Mutating an antibody Fv against an Impact N-terminal domain-containing protein

The target is an Impact N-terminal domain-containing protein from the Terrabacteria group.

Target sequence: MKLLNTYTLEVKKSKFICYYYEVNTVEEVKNIIESLKKEHKKARHIPYAYKIDQIIKKSDDKEPSGTSGMPILNIIEKNNLNHVLIAVVRYFGGIKLGAGGLIRAYGNAAKEGIKVN

Starting design, with each chain numbered sequentially: VH: EVQLQESGPSLVKPSQTLSLTCSVTGDSVINNLWSWIRKFPGNKLEYMGYIMNLDYTGYHPSLKSRISITRDTSKNQYYLQLNSVTTEDTATYYCASFNHDVWGAGTTVTVSS VL: DIVLTQSPATLSVTPGDSVSLSCRASQSVDDFLHWYQQKSHESPRLLIKYTSTSVSGIPSRFSGSGSGTDFTLSINSVETEDFGMYFCQQFHSDPFTFGGGTKLEIK

A model of the two together, with the target as the first chain:
Amino acid sequence: MKLLNTYTLEVKKSKFICYYYEVNTVEEVKNIIESLKKEHKKARHIPYAYKIDQIIKKSDDKEPSGTSGMPILNIIEKNNLNHVLIAVVRYFGGIKLGAGGLIRAYGNAAKEGIKVN
Amino acid sequence: EVQLQESGPSLVKPSQTLSLTCSVTGDSVINNLWSWIRKFPGNKLEYMGYIMNLDYTGYHPSLKSRISITRDTSKNQYYLQLNSVTTEDTATYYCASFNHDVWGAGTTVTVSS
Amino acid sequence: DIVLTQSPATLSVTPGDSVSLSCRASQSVDDFLHWYQQKSHESPRLLIKYTSTSVSGIPSRFSGSGSGTDFTLSINSVETEDFGMYFCQQFHSDPFTFGGGTKLEIK
């Protein structure tokens, strides 16, 4: 597994930190997510998506269903990525975003996060 | 399998409050983003609003002063309340899950004297 | 509000024809656009998500393309069960909005 990039987006005081990894196994994905949870103990949410050949998974991690994991997965699919994990750590900033705001924030964090170099 | 079913009155008088219930089976009402959408005569669709976690709601600005979307987790239901209706609120009302991959069958509400 | 303008309003075709339905947004919605079908006496059905992503159970003759402000739903070799209404919907910005629809009917 290899960390390819990180990217931080701030929207209405909320911070969204994208981690873009190359991964080869589901076990690697699980280890990365556990490590991010330990590193970011105060984070409210760590939504993610990954694709390893035919294995595709997304998680909203207690964000409303479809507002975070799905926007992240859309970035993986639209860019034809494979053997990747994109995880976005969110710190709540005190200002609520609507459903459109969440979708855009997670999507944009992932979109910029995959821009390596 | 998630299923949605609307219930409520088919006839409401002008100036009254329209109250509709969406019953959810196959998923918990706490776990998703749940919407109300209506279809007017003439096949125009309007996204009225939604409710999501922590009872956060988003409403169409034109409805903001009259609309309320709430939920009851013990009954696994969410609700639409539309105050001060006029004949222009005559429509078929749908409840739907986020991404709109599951819709109720719809309920037609006529606002008439 | 983001206005979605669908054209044509009505499209009359013979089964076997291939068609394209247009949806134009008043400002960019990136790729946050869905396409729906609604047949008579039925609830809407999601056909295409995120502009071009296929939906399980939807025939492969349906495809979507575009980005930003210009979007197209394509139906290759229309079948008799395809007649009905087609709507685009943006989920980029609150409030979410629908297009006015295109009616696909038999010639």

All structures and outcomes here are model predictions, untested by experiment.

Candidate 1. By the model's reckoning, heavy Y56L + heavy N99R + light F96Q binds far more weakly than the starting design. Heavy Y56 in CDR-H2 lies against target K96 and G98, light F96 in CDR-L3 covers target A99 and G100, and heavy N99 in CDR-H3 grazes target G66. The variant has no reliable pose. Losing both aromatic rings could be costly, as could fitting a long arginine beside the target loop, but these effects cannot be separated.

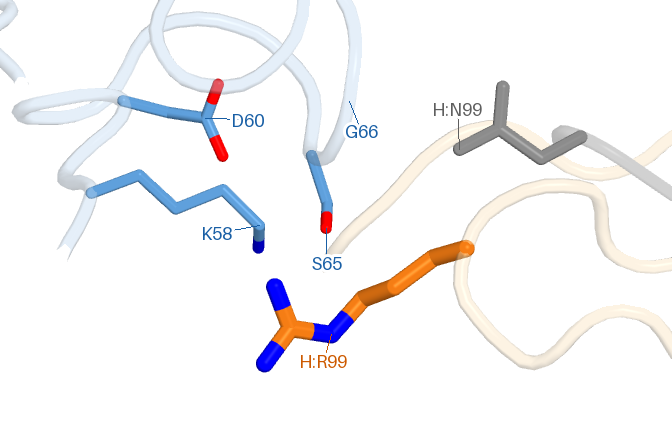
Heavy N99R superimposed near target K58, D60, S65 and G66, with the old side chain gray, the new one orange and target residues blue, as in all close-ups. Throughout, dashed lines are the polar contacts of just the one model drawn; the text follows the consensus of the predictions, so the two can differ.

Candidate 2. The predicted verdict on heavy Y56A + light K49V + light S93Q is reduced binding. Alanine at heavy 56 only brushes target K96, where tyrosine covers K96 and G98. Valine at light framework position 49 gives up the lysine's contact with target M70, and light Q93 merely skims target G100 and R104. The shortened side chains probably leave too much surface uncovered, and the starting design stays.

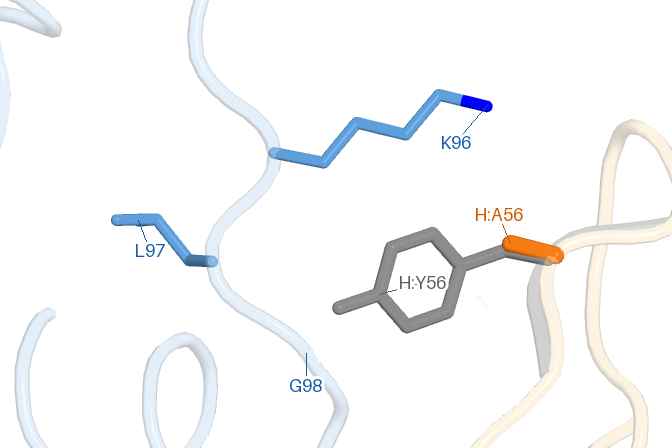
Heavy Y56A beside target K96, L97 and G98.

Candidate 3. Modelling of light F91M against the target places it far below the best design so far. This CDR-L3 position touches target I103 with either side chain. However, heavy F98 loses its contacts with target T67 and I103, while heavy N99 gains one with target S65. The rigid ring at light 91 may therefore organize the neighboring packing in a way that flexible methionine cannot.

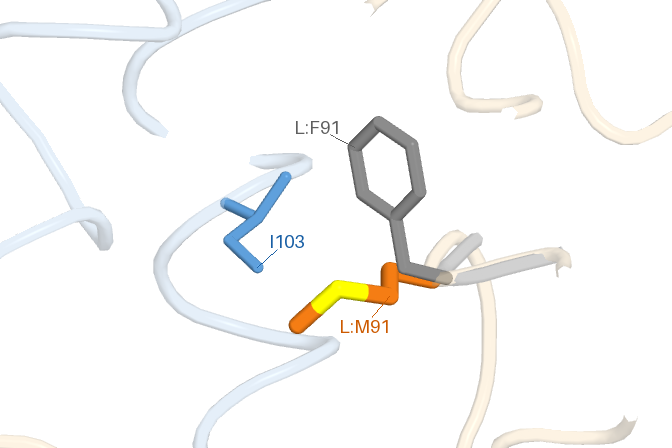
Light F91M beside target I103.

Candidate 4. The heavy Y50F + light S93N + light D94Y variant's predicted grip on the target is far looser than before. Heavy Y50 in CDR-H2 rests on target A99 and hydrogen-bonds to its backbone, a bond that phenylalanine has no hydroxyl to make. Light D94Y also puts a large ring where aspartate just reaches target G98, A99 and G100. Either change could matter, but no dependable pose emerges to tell them apart.

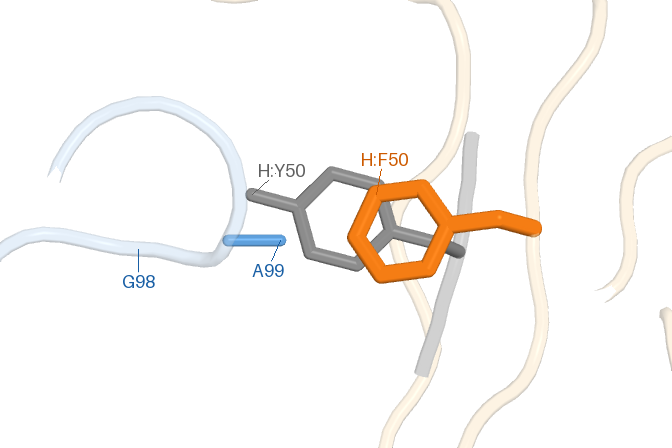
Heavy Y50F beside target G98 and A99.

Candidate 5. If heavy N32G + heavy G58A + light H92Y is engineered into this binder, the target is predicted to find it a tighter partner. Light Y92 keeps the histidine's packing and backbone hydrogen bond with target R104, and its larger ring may suit the flat guanidinium group better. Glycine at heavy 32 in CDR-H1 leaves only light contact with target P64 and S65, while heavy A58 makes no lasting contact. Elsewhere, heavy L54 now meets target K96. No single mutation can take the credit, and all three carry forward.

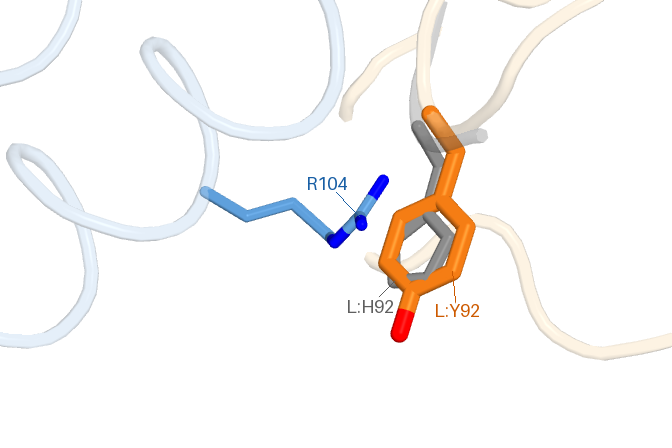
Light H92Y beside target R104.

Candidate 6. By the model's reckoning, heavy N99D + light D30G + light F96T is a far weaker binder than the best design so far. In that design, heavy N99 touches target S65 and hydrogen-bonds to the G66 backbone; aspartate keeps only the S65 contact. Light T96 no longer covers target A99 and G100, and light G30 drops a faint contact with target K111. The pose shifts, and light Y50 loses its bond to target K78, suggesting that the disruption spreads across the interface.

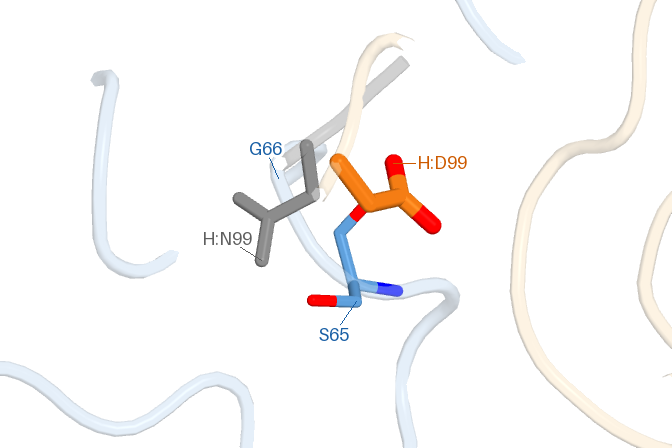
Heavy N99D beside target S65 and G66.

Candidate 7. The computed verdict on heavy N31L + light D30P + light D94I is greatly reduced binding. Heavy N31 in CDR-H1 hydrogen-bonds to target S65 through its backbone, whereas light D30 and D94 make only marginal contacts. The model cannot place the variant with confidence. Proline may distort CDR-L1, and both aspartate charges are gone, but the contacts do not identify a cause.

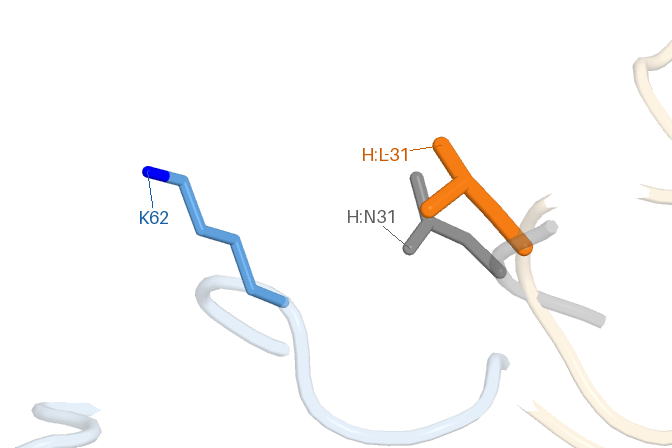
Heavy N31L superimposed near target K62.

Candidate 8. Modelling places light F32Y above the best design so far. This CDR-L1 ring sits against I103 and R104 on a target helix both before and after the mutation. Tyrosine preserves the aromatic face and adds a hydroxyl, which may suit a site bordered by polar groups. No new hydrogen bond appears, so the contacts leave the gain unexplained. Light Y32 carries forward.

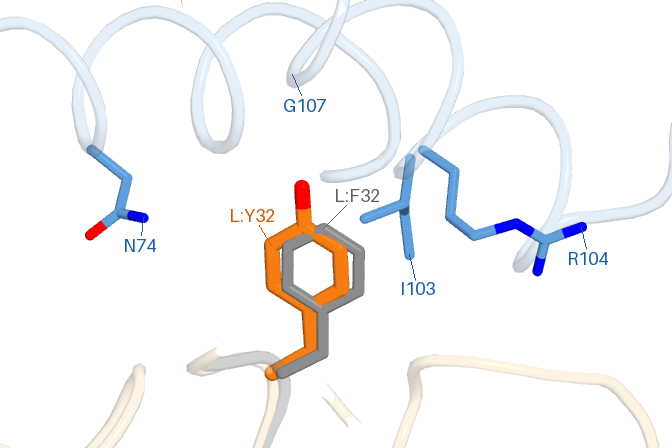
Light F32Y beside target N74, I103, R104 and G107.

Candidate 9. With heavy F98L + light Y32R + light F91M, the modelled grip on the target is much looser than before. All three original rings touch target I103, with heavy F98 also reaching target G66 and light Y32 reaching target R104. No trustworthy pose remains. Light F91M is already unfavorable alone in candidate 3, and arginine at light 32 would put a positive charge next to target R104.

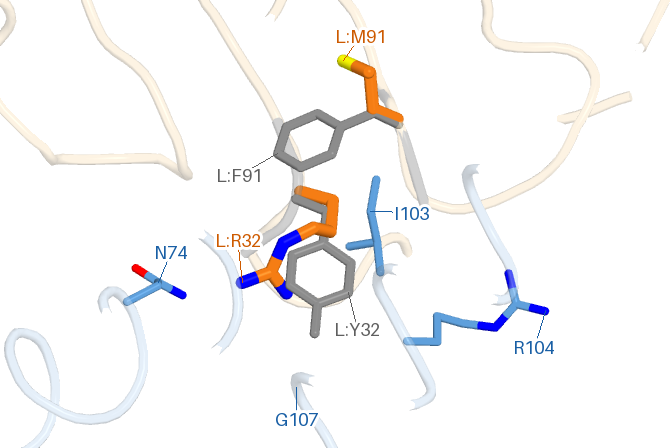
Light Y32R and F91M superimposed near target N74, I103, R104 and G107.

Candidate 10. Given light Y32N + light K49F + light Y50V, the target is expected to find the binder a far looser partner. Light N32 hardly reaches target I103 and loses R104. Light F49 still touches target M70. In CDR-L2, light V50 keeps contact with target M70 and N74 but lacks the backbone hydrogen bond that Y50 makes to target K78. Heavy N31 also loses its bond to target S65. Smaller side chains at light 32 and 50 probably fill the space along the target helices less well.

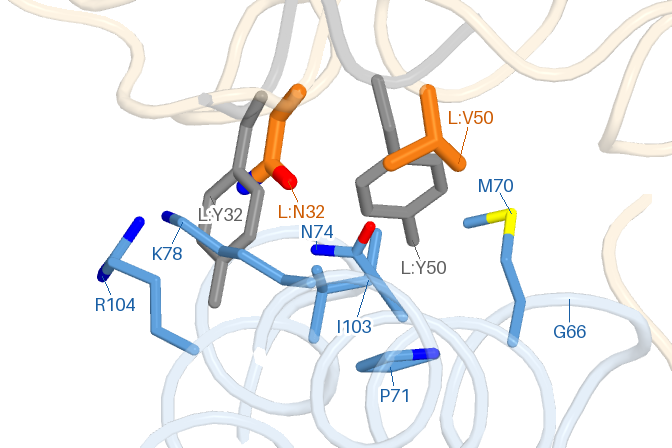
Light Y50V and Y32N beside target M70, N74, K78, I103 and R104.

Candidate 11. By the model's reckoning, heavy N31I is about as good a binder as the best design so far. The backbone-to-backbone hydrogen bond with target S65 gives way to glancing contacts with target K62, E63 and P64. Light D94 gains a bond to the target G100 backbone, which may compensate. This tolerance suggests that a hydrophobic residue at heavy 31 is not enough to explain candidate 7. Heavy N31 stays.

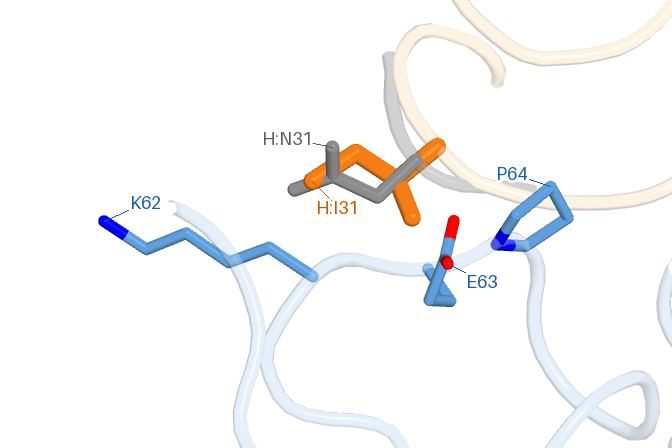
Heavy N31I beside target K62, E63 and P64.

Candidate 12. The predicted verdict on heavy L33F + light K49Y + light Y50I is sharply reduced binding. Heavy F33 keeps the leucine's contact with target A99 but trades P64 for T67. Around it, heavy N31 and N53 lose their bonds to the target S65 and K62 backbones, and heavy F98 leaves target G66, as though the larger ring crowds that loop. Light Y49 and I50 still touch target M70, but the bond from light 50 to target K78 is again lost. A new salt bridge between light D30 and target K111 does not offset these changes.

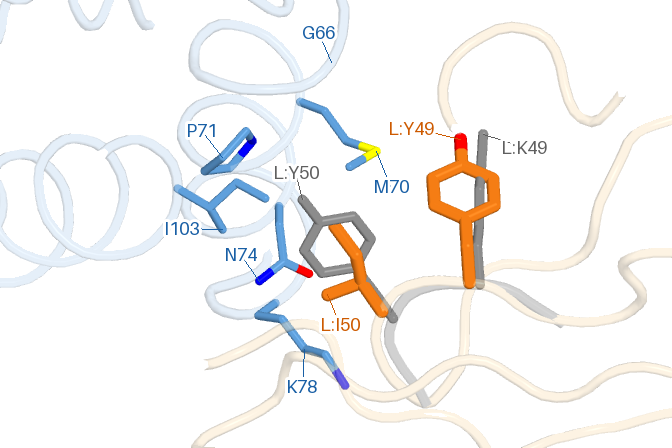
Light Y50I and K49Y beside target M70, P71, N74 and K78.

Candidate 13. Modelling of light D30G + light Y32R + light Y92W ranks it far below the best design so far. Light D30 has no stable contact to lose, but both tyrosines lie against target R104. The variant finds no convincing pose. Removing an acid and adding arginine makes this patch more positive, which may repel target R104, and tryptophan may fit poorly at light 92.

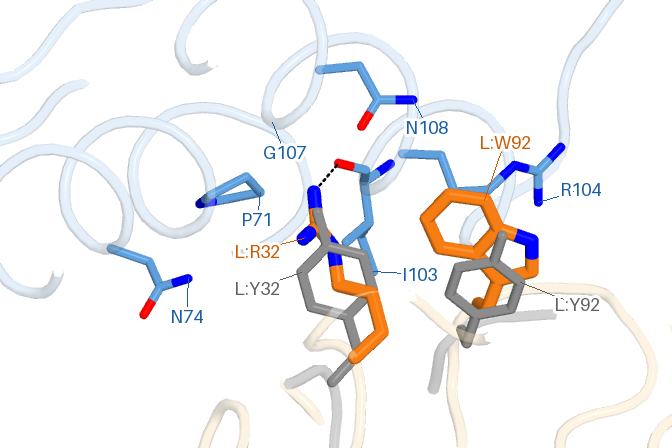
Light Y32R and Y92W beside target N74, I103, R104, G107 and N108.

Candidate 14. The heavy N31D + light T53S + light F91P variant's computed hold on the target is far looser than before. Heavy N31 bonds to target S65, light T53 skims target N74, E77 and K78, and light F91 presses on target I103. The variant's pose is too uncertain to read. Proline at light 91 is a likely contributor, since it removes a ring already shown to be sensitive and constrains the CDR-L3 backbone.

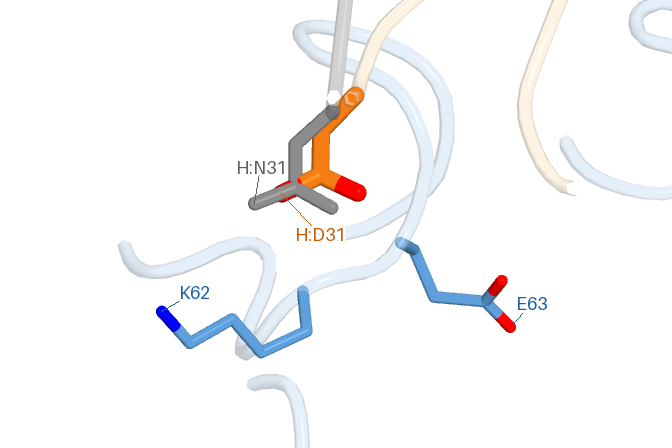
Heavy N31D superimposed near target K62 and E63.

Candidate 15. If heavy L54G + heavy N99G + light S93D goes into this binder, the target is predicted to find it a tighter partner. Light D93 forms a salt bridge with target R104, which serine only brushes. Heavy G54 replaces the leucine's packing on target K96 with a backbone hydrogen bond, perhaps because glycine lets CDR-H2 approach more closely. Heavy G99 sits lightly against target S65 and G66. Heavy N31 gains contact with target K62, while heavy F98 loses G66. The new polar interactions plausibly explain the gain, though neither is isolated. All three mutations carry forward.

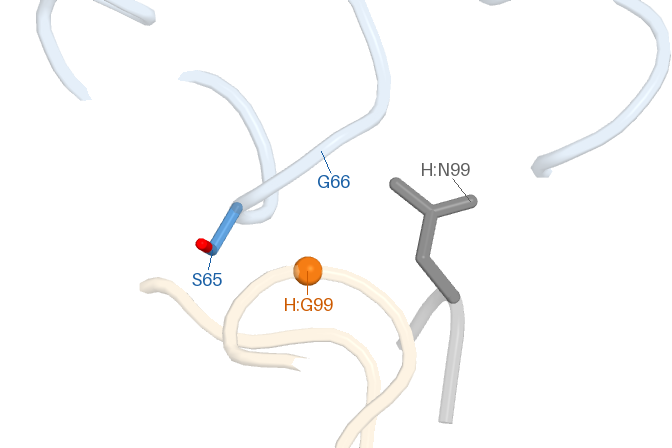
Heavy N99G beside target S65 and G66, with the two designs superimposed.

Candidate 16. By the model's reckoning, heavy L33F + heavy Y50M + light Y92W binds far more weakly than the best design so far. Heavy L33 and Y50 both rest on target A99, and methionine cannot reproduce the tyrosine's hydrogen bond to that backbone. Light Y92W enlarges the ring against target R104. No credible pose results. Each position has already been changed in another unfavorable combination, so the cost may be shared.

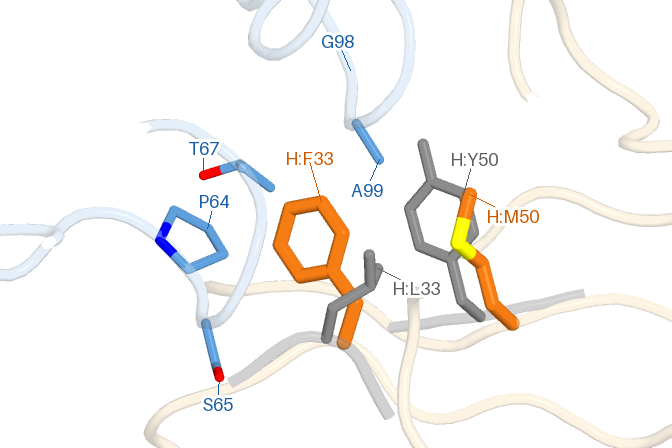
Heavy L33F and Y50M beside target P64, S65, T67, G98 and A99.

Candidate 17. The modelled verdict on light Y92F is essentially unchanged binding. Phenylalanine keeps both the packing against target R104 and the hydrogen bond to it, which comes from the binder's backbone. The hydroxyl therefore seems dispensable here, in contrast to its predicted benefit at light 32. Light Y92 stays.

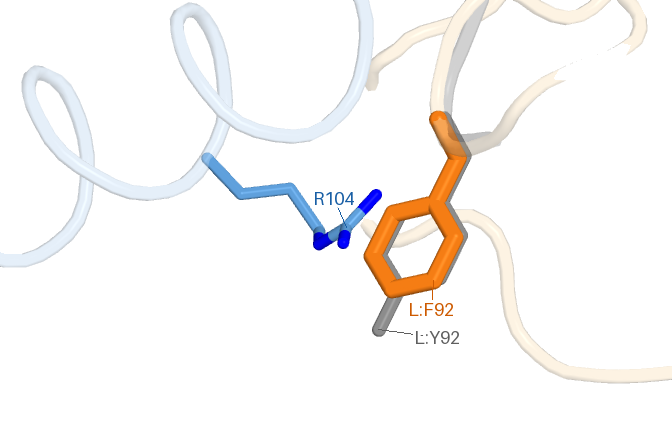
Light Y92F beside target R104.

The overall best is candidate 15, which has a confidently modelled interface and is predicted to bind far better than the starting design. It carries heavy N32G + G58A + L54G + N99G and light H92Y + F32Y + S93D.

Final design: VH: EVQLQESGPSLVKPSQTLSLTCSVTGDSVINGLWSWIRKFPGNKLEYMGYIMNGDYTAYHPSLKSRISITRDTSKNQYYLQLNSVTTEDTATYYCASFGHDVWGAGTTVTVSS VL: DIVLTQSPATLSVTPGDSVSLSCRASQSVDDYLHWYQQKSHESPRLLIKYTSTSVSGIPSRFSGSGSGTDFTLSINSVETEDFGMYFCQQFYDDPFTFGGGTKLEIK

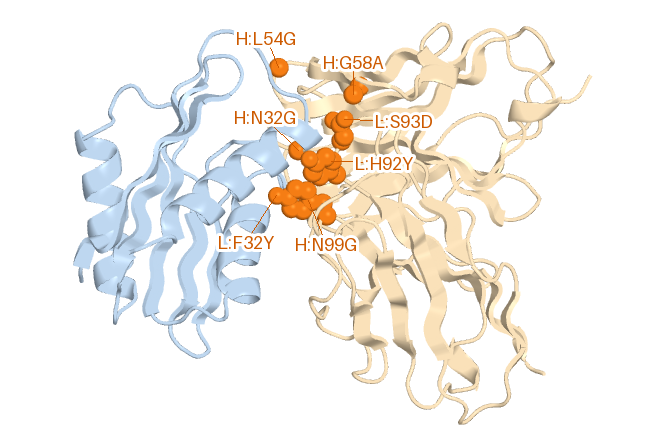
The final complex, with the target pale blue, the binder pale orange and side chains that differ from the start shown as orange spheres.

The predictions favor aromatic rings around target I103 and R104. Heavy F98, light F91 and light Y32 surround I103, and single mutations support phenylalanine over methionine at light 91 and tyrosine over phenylalanine at light 32. Target R104 is well served by tyrosine or phenylalanine at light 92, with aspartate at light 93 supplying an opposite charge.

Along target K96 to G100, the favored design keeps the rings of heavy Y56, heavy Y50 and light F96, including the heavy Y50 hydroxyl, alongside heavy L33 and M52. On the helix bearing target M70, N74 and K78, it keeps light K49 and Y50 for packing and light D31 for a hydrogen bond and salt bridge. Near the target loops, glycine at heavy 32, 54 and 99 appears in the improved combinations, while heavy 31 accepts asparagine or isoleucine.

The predictions argue against shrinking the interface rings, placing arginine at light 32, adding bulk at heavy 33 or light 92, and putting proline at light 30 or 91. Most of these cautions come from combined mutations, so they are less certain than the single-mutation preferences at light 32 and 91.